# Fitting an antibody to the helices of Spo0E

How does an antibody cover a helical surface where oily side chains sit beside charged and polar ones? Burying the first kind pays, but burying the second is costly unless something replaces their bonds to water. That was the problem posed by Spo0E, a sporulation protein from Bacillaceae.

The target sequence: METLDRQISFHIEQDKDHLLAEIESSRQKMNLLARNQPLSSSEIVEISTYLDFLLNVYDQCRNKKAAAL

The starting antibody Fv: VH: QVQLVQSGAEVKKPGASVKVSCKASRYLFKADLINWVRQAPGQGLEWMGEIIIFLNSTYYDEKFQGRVTMTRDTSISTAYMELSRLRSDDTAVYYCARTNPASPTFMEYWGQGTTVTVSS VL: DIQMTQSPSFLSASVGDRVTITCRASQSISDYLAWYQQKPEKAPKRLIYKASTLQSGVPSRFSGSGSGTEFTLTISSLQPEDFATYYCQQKWSPTATFGQGTKLEIK

The two are predicted to dock like this:
Amino acid sequence: METLDRQISFHIEQDKDHLLAEIESSRQKMNLLARNQPLSSSEIVEISTYLDFLLNVYDQCRNKKAAAL
Amino acid sequence: QVQLVQSGAEVKKPGASVKVSCKASRYLFKADLINWVRQAPGQGLEWMGEIIIFLNSTYYDEKFQGRVTMTRDTSISTAYMELSRLRSDDTAVYYCARTNPASPTFMEYWGQGTTVTVSS
Amino acid sequence: DIQMTQSPSFLSASVGDRVTITCRASQSISDYLAWYQQKPEKAPKRLIYKASTLQSGVPSRFSGSGSGTEFTLTISSLQPEDFATYYCQQKWSPTATFGQGTKLEIK
């Protein structure tokens, strides 16, 4: 993951709670899939990749806000 | 490889609305940012707005505020742009274009364009 | 909105020429600028992003430079397939904007 798109960062400053809800929803989906499928399955790989993307977005928004204070 | 496939050409009368679809390949559509860009005959590119798919969050150019609505359906990997109260100067080719914030290089994917003709 | 002004609007050049297209922003956009090439009846194709990073698969004769308010796209040795319209685009502000375009014609 290189640099977070500036457009994504702008939108998240407007709706941080939505990002947090999406992270939690994705974590729950990954846990459900892991009960019934190998960890190498394409569905688990896809949701884990998406969750990693969301967490990276979250971390960058936290670091940007902290730096501005 | 990502592909964006747009709906077919439309002919509309002034005052009507048009809804253009943009179907993406299924890989990580939720992580996409979809732009809508139009180009009137013989004119340059004009950015209309964007939607961040996982947030369902939109931002429109002020020129289109109040007339444009951008939506998506993640179950079919499809984004939509609807433009209302059409007038003859809305005649253009309408493009969708993908930005993937995980990699700057993914901004290069554009749909084939949808021609919308508004004639009285 | 941040206005992007390209110059020239029309450029006539011969194969092998060095061609430079300039884009000016109405306020600083750091390096949040991309260059696109569009051929007739085709969707635009991104050439350069972040002012100077060459898109994978784009010939090395294309290069970009600048930051702040002044940016250039350079074609070091013009080829027949480079005959197209070129656009700059800023992504610094929430509203993205394009330059008006530069049509590059063969002399």
């Amino acid at each position: 993951m290189e640099t977070l798109d500036r457009q994504i960062s702008f939108h998240i400053e407007q709706d941080k709670d939505h990002l947090l809800a999406e992270i939690e929803s994705s974590r729950q989906k990954m846990n459900l899939l892991a009960r019934n499928q190998p960890l190498s399955s394409s569905e688990i790989v896809e949701i884990s990749t998406y969750l990693d993307f969301l967490l990276n977005v979250y971390d960058q928004c936290r670091n940007k806000k902290a730096a501005a204070l | 490889q990502v592909q964006l496939v747009q709906s077919g050409a439309e002919v509309k009368k002034p005052g009507a609305s048009v809804k253009v679809s943009c179907k993406a390949s299924r890989y990580l559509f939720k992580a996409d940012l979809i732009n809508w860009v139009r180009q009137a005959p013989g004119q340059g590119l004009e950015w209309m707005g964007e939607i961040i798919i996982f947030l369902n969050s939109t931002y429109y150019d002020e020129k289109f505020q109040g007339r444009v609505t951008m939506t998506r359906d993640t179950s079919i990997s499809t984004a939509y742009m609807e433009l209302s109260r059409l007038r003859s100067d809305d005649t253009a080719v309408y493009y969708c274009a993908r930005t993937n914030p995980a990699s700057p290089t993914f901004m290069e994917y554009w749909g084939q364009g949808t021609t919308v003709t508004v004639s009285s | 909105d941040i206005q992007m002004t390209q110059s020239p609007s029309f450029l006539s050049a011969s194969v092998g020429d060095r061609v430079t297209i300039t884009c000016r922003a109405s306020q600083s956009i750091s390096d949040y600028l991309a260059w696109y090439q569009q051929k007739p009846e085709k969707a635009p194709k991104r050439l350069i992003y972040k002012a100077s990073t060459l898109q994978s698969g784009v010939p090395s004769r294309f290069s970009g430079s600048g930051s702040g308010t002044e940016f250039t796209l350079t074609i070091s040795s013009l080829q027949p397939e480079d005959f197209a319209t070129y656009y700059c685009q800023q992504k610094w502000s929430p509203t993205a904007t394009f330059g008006q375009g530069t049509k590059l014609e063969i002399k």

HC and LC mark the antibody's heavy and light chains, and numbering runs sequentially along each chain. Every structure and binding outcome here was computed, and none was measured.

At the start, HC F54 lay against target L19, Y50, F53 and L54, and HC K30 paired with target E22. Several CDR-H2 residues surrounded target H11, while the light chain met target R6, Q7 and F10.

## HC L55V

All told, the HC L55V variant was predicted to bind more weakly than the start. In CDR-H2, leucine had rested against target H11 and H18. Valine, shorter and branched nearer the backbone, may have lacked the reach, but the variant could not be placed reliably.

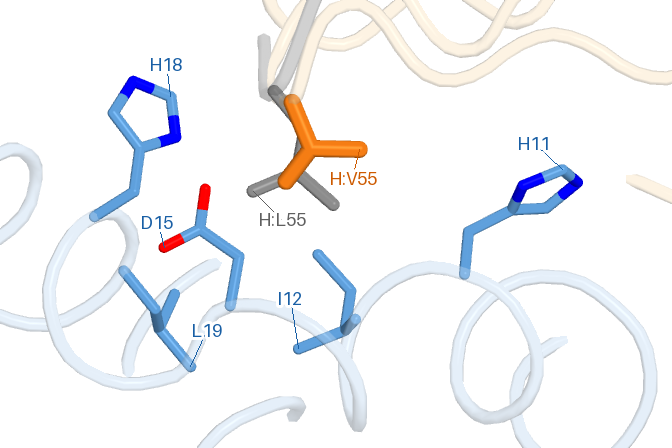
HC L55V, with the old side chain gray, the new one orange, and target H11, I12, D15, H18 and L19 blue. Throughout, dashed lines are the polar contacts of just the one model drawn; the text follows the consensus of the predictions, so the two can differ.

## LC W92Y

The LC W92Y substitution was expected to leave the antibody about as able to bind. Both CDR-L3 residues leaned on target R6 and made a backbone hydrogen bond with it, so either ring apparently served. HC Y59 also picked up target Q7, but the start remained the best design so far.

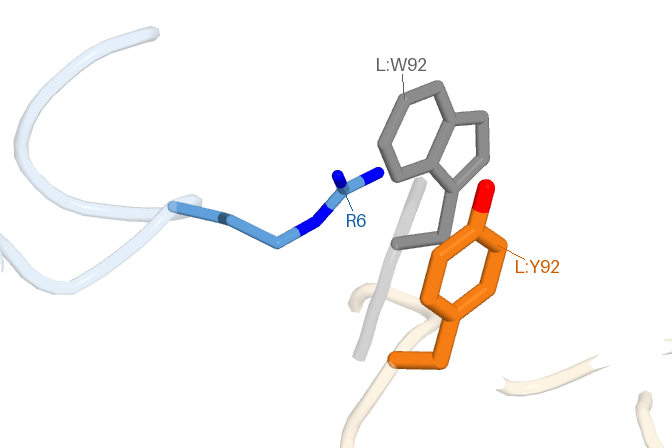
LC W92Y beside target R6.

## HC L33Y/LC P94D

With HC L33Y/LC P94D, predicted binding worsened. The CDR-H1 leucine had touched target Q7 and I8, and the CDR-L3 proline target F10. Tyrosine may have crowded its site, or aspartate may have disliked a nonpolar neighbor. With no dependable structure and two changes at once, we could not tell.

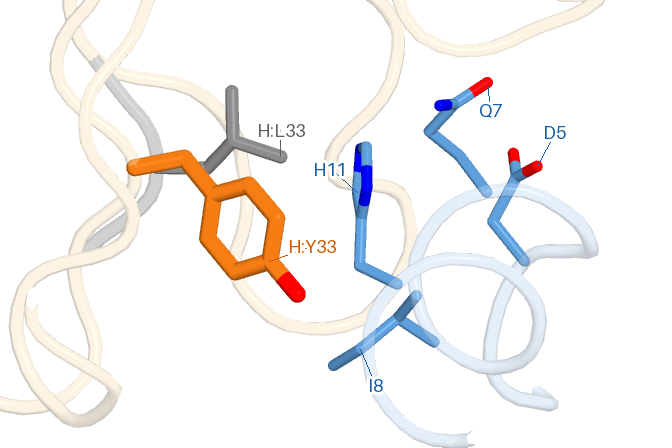
HC L33Y near target D5, Q7, I8 and H11.

## HC F54L/P104R

Overall, the HC F54L/P104R variant was modelled as a weaker binder. The CDR-H2 phenylalanine had occupied the patch of target L19, Y50, F53 and L54, whereas the CDR-H3 proline had only grazed target E2. That made the lost ring the likelier suspect, though the variant's placement was uncertain and the pair did not separate the effects.

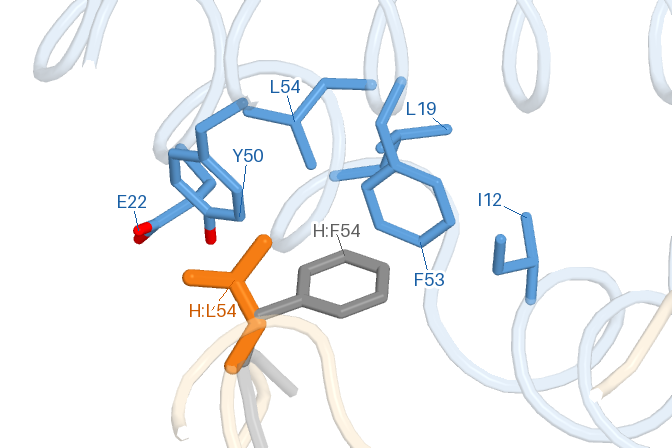
HC F54L, with the variant laid onto the earlier pose, among target I12, L19, E22, Y50, F53 and L54.

## HC T58S

HC T58S was predicted to leave binding about where it was. Threonine and serine alike only brushed target H11 from CDR-H2, so the missing methyl group had probably contributed little. Threonine stayed.

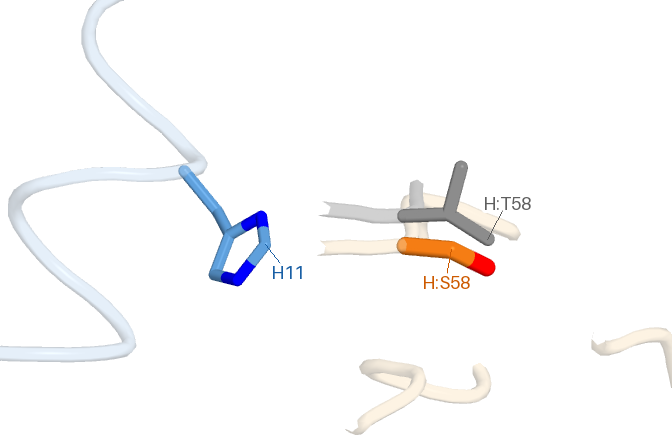
HC T58S beside target H11.

## HC F106R

For HC F106R, computed binding improved. This CDR-H3 phenylalanine had made no lasting contact, while arginine lightly touched target E2 and T3. Its positive charge plausibly suited that acidic end of the helix. Elsewhere, HC L28 reached target E46, and HC F54 gained a backbone hydrogen bond with target H18. This became the best design so far.

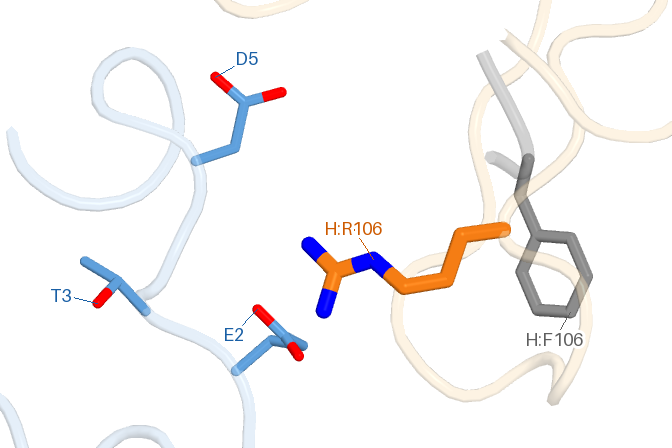
HC F106R, with the old binder laid onto the new pose, near target E2, T3 and D5.

## HC F54L

All told, the variant with HC F54L alone was predicted to bind far more weakly. Phenylalanine had nestled among target L19, E22, Y50, F53 and L54, with that backbone bond to H18. Leucine yielded no trustworthy arrangement. Since leucine is also hydrophobic, the patch seemed to need the ring's size and flat face.

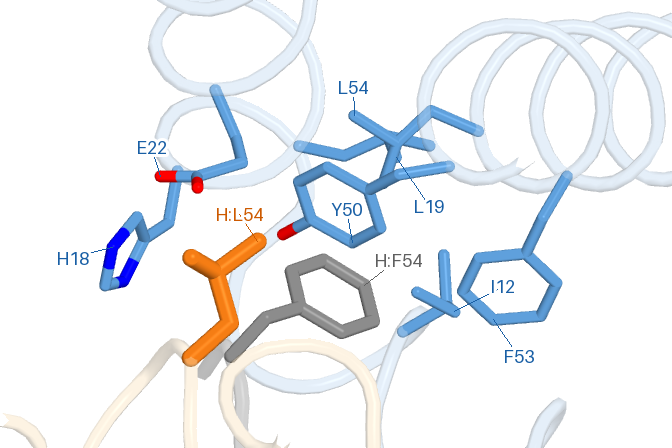
HC F54L, with the variant laid onto the earlier pose, among target I12, H18, L19, E22, Y50, F53 and L54.

## HC K30Q

HC K30Q was expected to leave the antibody less able to bind. Glutamine kept this CDR-H1 position against target Y50 but, being neutral, lost the salt bridge to target E22. A new bridge between HC R106 and target E2 apparently did not make up the difference.

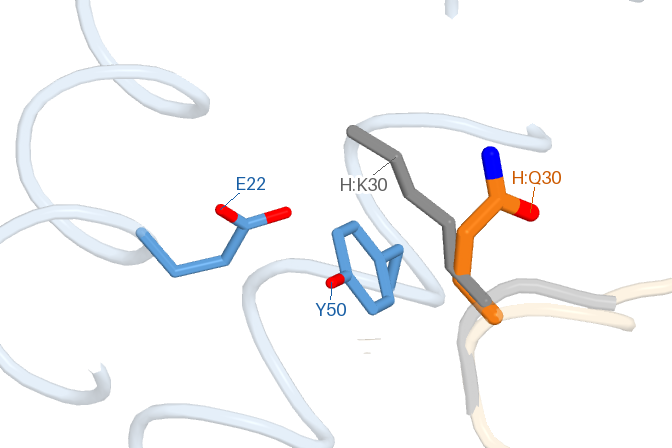
HC K30Q beside target E22 and Y50.

## HC P101L

With HC P101L, predicted binding improved, and the substitution was carried forward. Both residues met target I8 and F53 from CDR-H3, so the local contacts did not explain it. The additions came in CDR-H1, all with target E46: a salt bridge from HC R26, contact from HC Y27 and a backbone hydrogen bond from HC L28. Perhaps removing the rigid proline let the antibody settle differently.

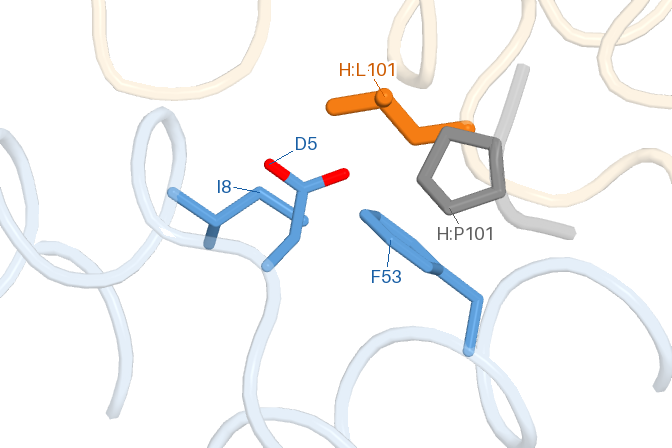
HC P101L near target D5, I8 and F53.

## HC F54N/L55N

Taken together, HC F54N/L55N gave far weaker modelled binding. Phenylalanine had covered its hydrophobic patch, while leucine had lain along target H11, I12 and H18, with a backbone hydrogen bond to H18. No reliable complex emerged with the asparagines. Two small amides were presumably poor replacements for so much nonpolar surface.

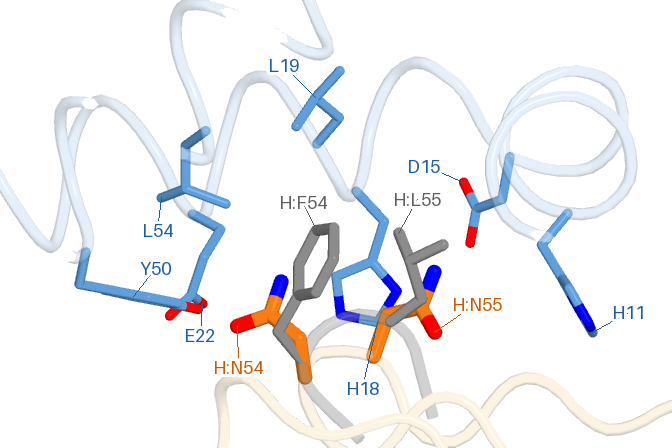
HC F54N/L55N, with the variant laid onto the earlier pose, near target H11, D15, H18, L19, E22, Y50 and L54.

## HC R26G

HC R26G was predicted to leave the antibody less able to bind. Arginine's salt bridge to target E46 disappeared, and glycine found no stable partner. HC L28 also lost its backbone bond with target E46, and HC A31 its contact with target Y50. Glycine may therefore have loosened CDR-H1 as well as removing a charge.

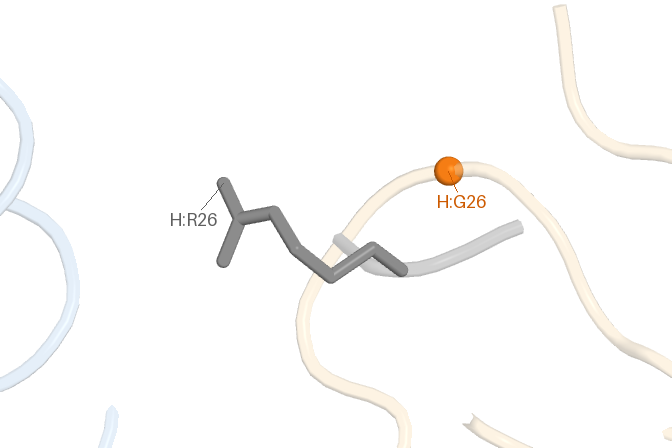
HC R26G, with the old binder laid onto the new pose and no target residue close enough to draw.

## HC S57L

For HC S57L, computed binding worsened sharply. Serine had hydrogen-bonded to target H11 from CDR-H2, whereas leucine could only lean on it. The neighbors suffered too: HC E50 lost its hydrogen bond to that histidine, HC L55 lost touch with it, and LC P94 left target F10. A bulky, oily group had probably disrupted a close polar network.

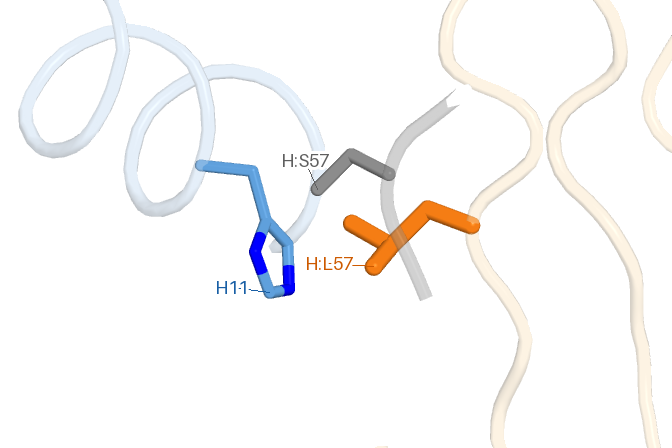
HC S57L beside target H11.

## HC T99E

On balance, the HC T99E variant was predicted to bind much as before. Neither residue held a contact with the target from this CDR-H3 position, which may be why the added charge mattered little. It was not kept.

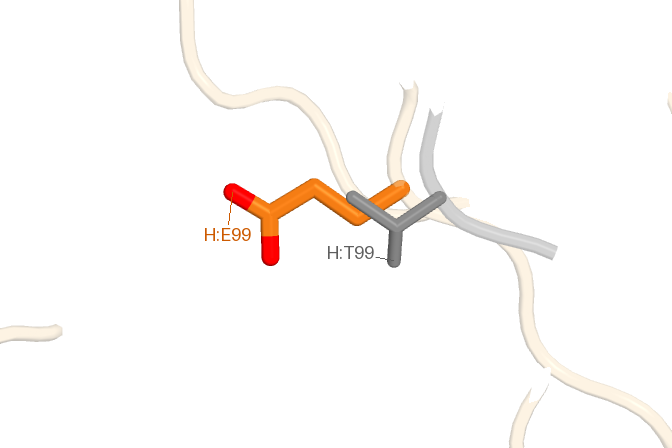
HC T99E, with no target residue close enough to draw.

## HC I52L/L101A

HC I52L/L101A was expected to leave the antibody better able to bind, and it became the best design so far. In CDR-H2, HC L52 kept target H11 but gave up I8. In CDR-H3, HC A101 kept target F53 and exchanged I8 for L4.

Around them, HC E50 closed against target H11, HC S57 added a backbone hydrogen bond with it, and HC Y59 bonded to the backbone of target F10. HC L55 lost its backbone bond with target H18. The pair may have seated CDR-H2 more snugly, but neither substitution could be credited alone.

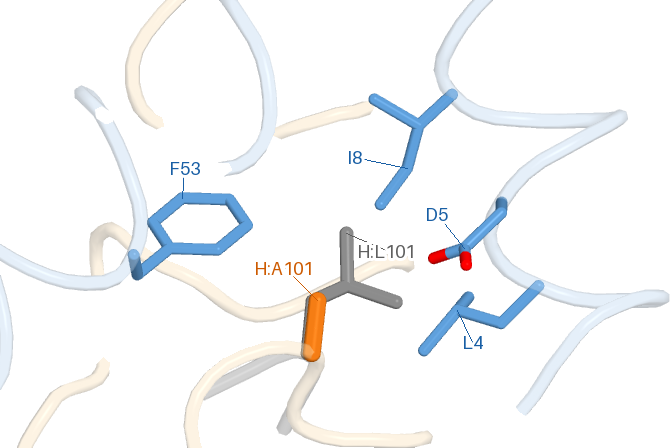
HC L101A near target L4, D5, I8 and F53.

## HC L55Y

With HC L55Y, predicted binding fell steeply. Leucine had met target H11, I12 and H18; tyrosine kept I12 but traded the histidines for target E13 and V57. The backbone bonds from HC L28 to target E46 and from HC F54 to target H18 vanished. HC L33 reached target I8, LC K91 reached target T3, and HC R106 paired with target E2, evidently without compensating. The larger ring may have shifted the whole fit.

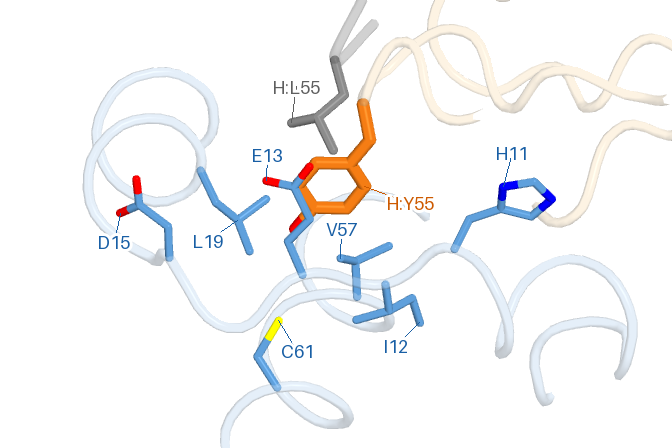
HC L55Y among target H11, I12, E13, D15, L19, V57 and C61.

## What the target asked of a binder

The best design overall carried HC I52L/P101A/F106R, having reached alanine by way of leucine, and was predicted to bind far better than the start.

Its sequence: VH: QVQLVQSGAEVKKPGASVKVSCKASRYLFKADLINWVRQAPGQGLEWMGEILIFLNSTYYDEKFQGRVTMTRDTSISTAYMELSRLRSDDTAVYYCARTNAASPTRMEYWGQGTTVTVSS VL: DIQMTQSPSFLSASVGDRVTITCRASQSISDYLAWYQQKPEKAPKRLIYKASTLQSGVPSRFSGSGSGTEFTLTISSLQPEDFATYYCQQKWSPTATFGQGTKLEIK

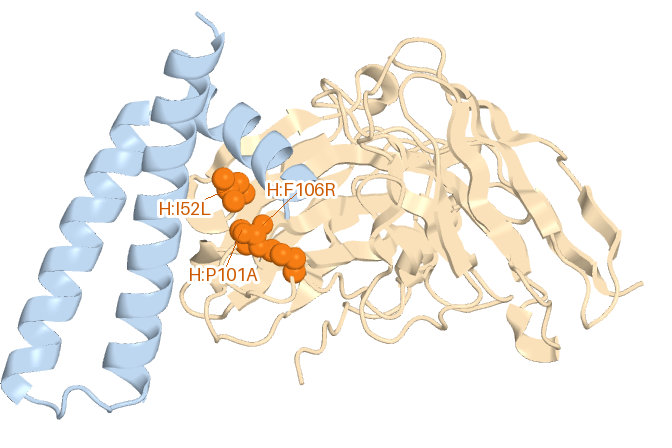
The final complex, with the target pale blue, the antibody pale orange, and side chains that differ from the start as orange spheres.

So what did the predictions favor? Above all, they favored a closely fitted CDR-H2. That meant an aromatic ring at HC 54 against target L19, F53 and L54, leucine at HC 55 along target H11, I12 and H18, and a small hydrogen-bonding residue at HC 57 beside target H11.

Around that core, they favored positive charges facing acidic residues. HC K30 paired with target E22, and HC R106 ended up paired with target D5. Arginine also beat glycine at HC 26, although its bridge to target E46 was not among the final contacts. At HC 101, facing target F53, leucine beat proline, and alanine did better still when accompanied by HC L52.

The changes tried at LC 92, HC 58 and HC 99 made little difference. The predictions argued against removing the ring at HC 54, shortening or enlarging HC L55, putting nonpolar bulk at HC 57, and stripping positive charge from CDR-H1.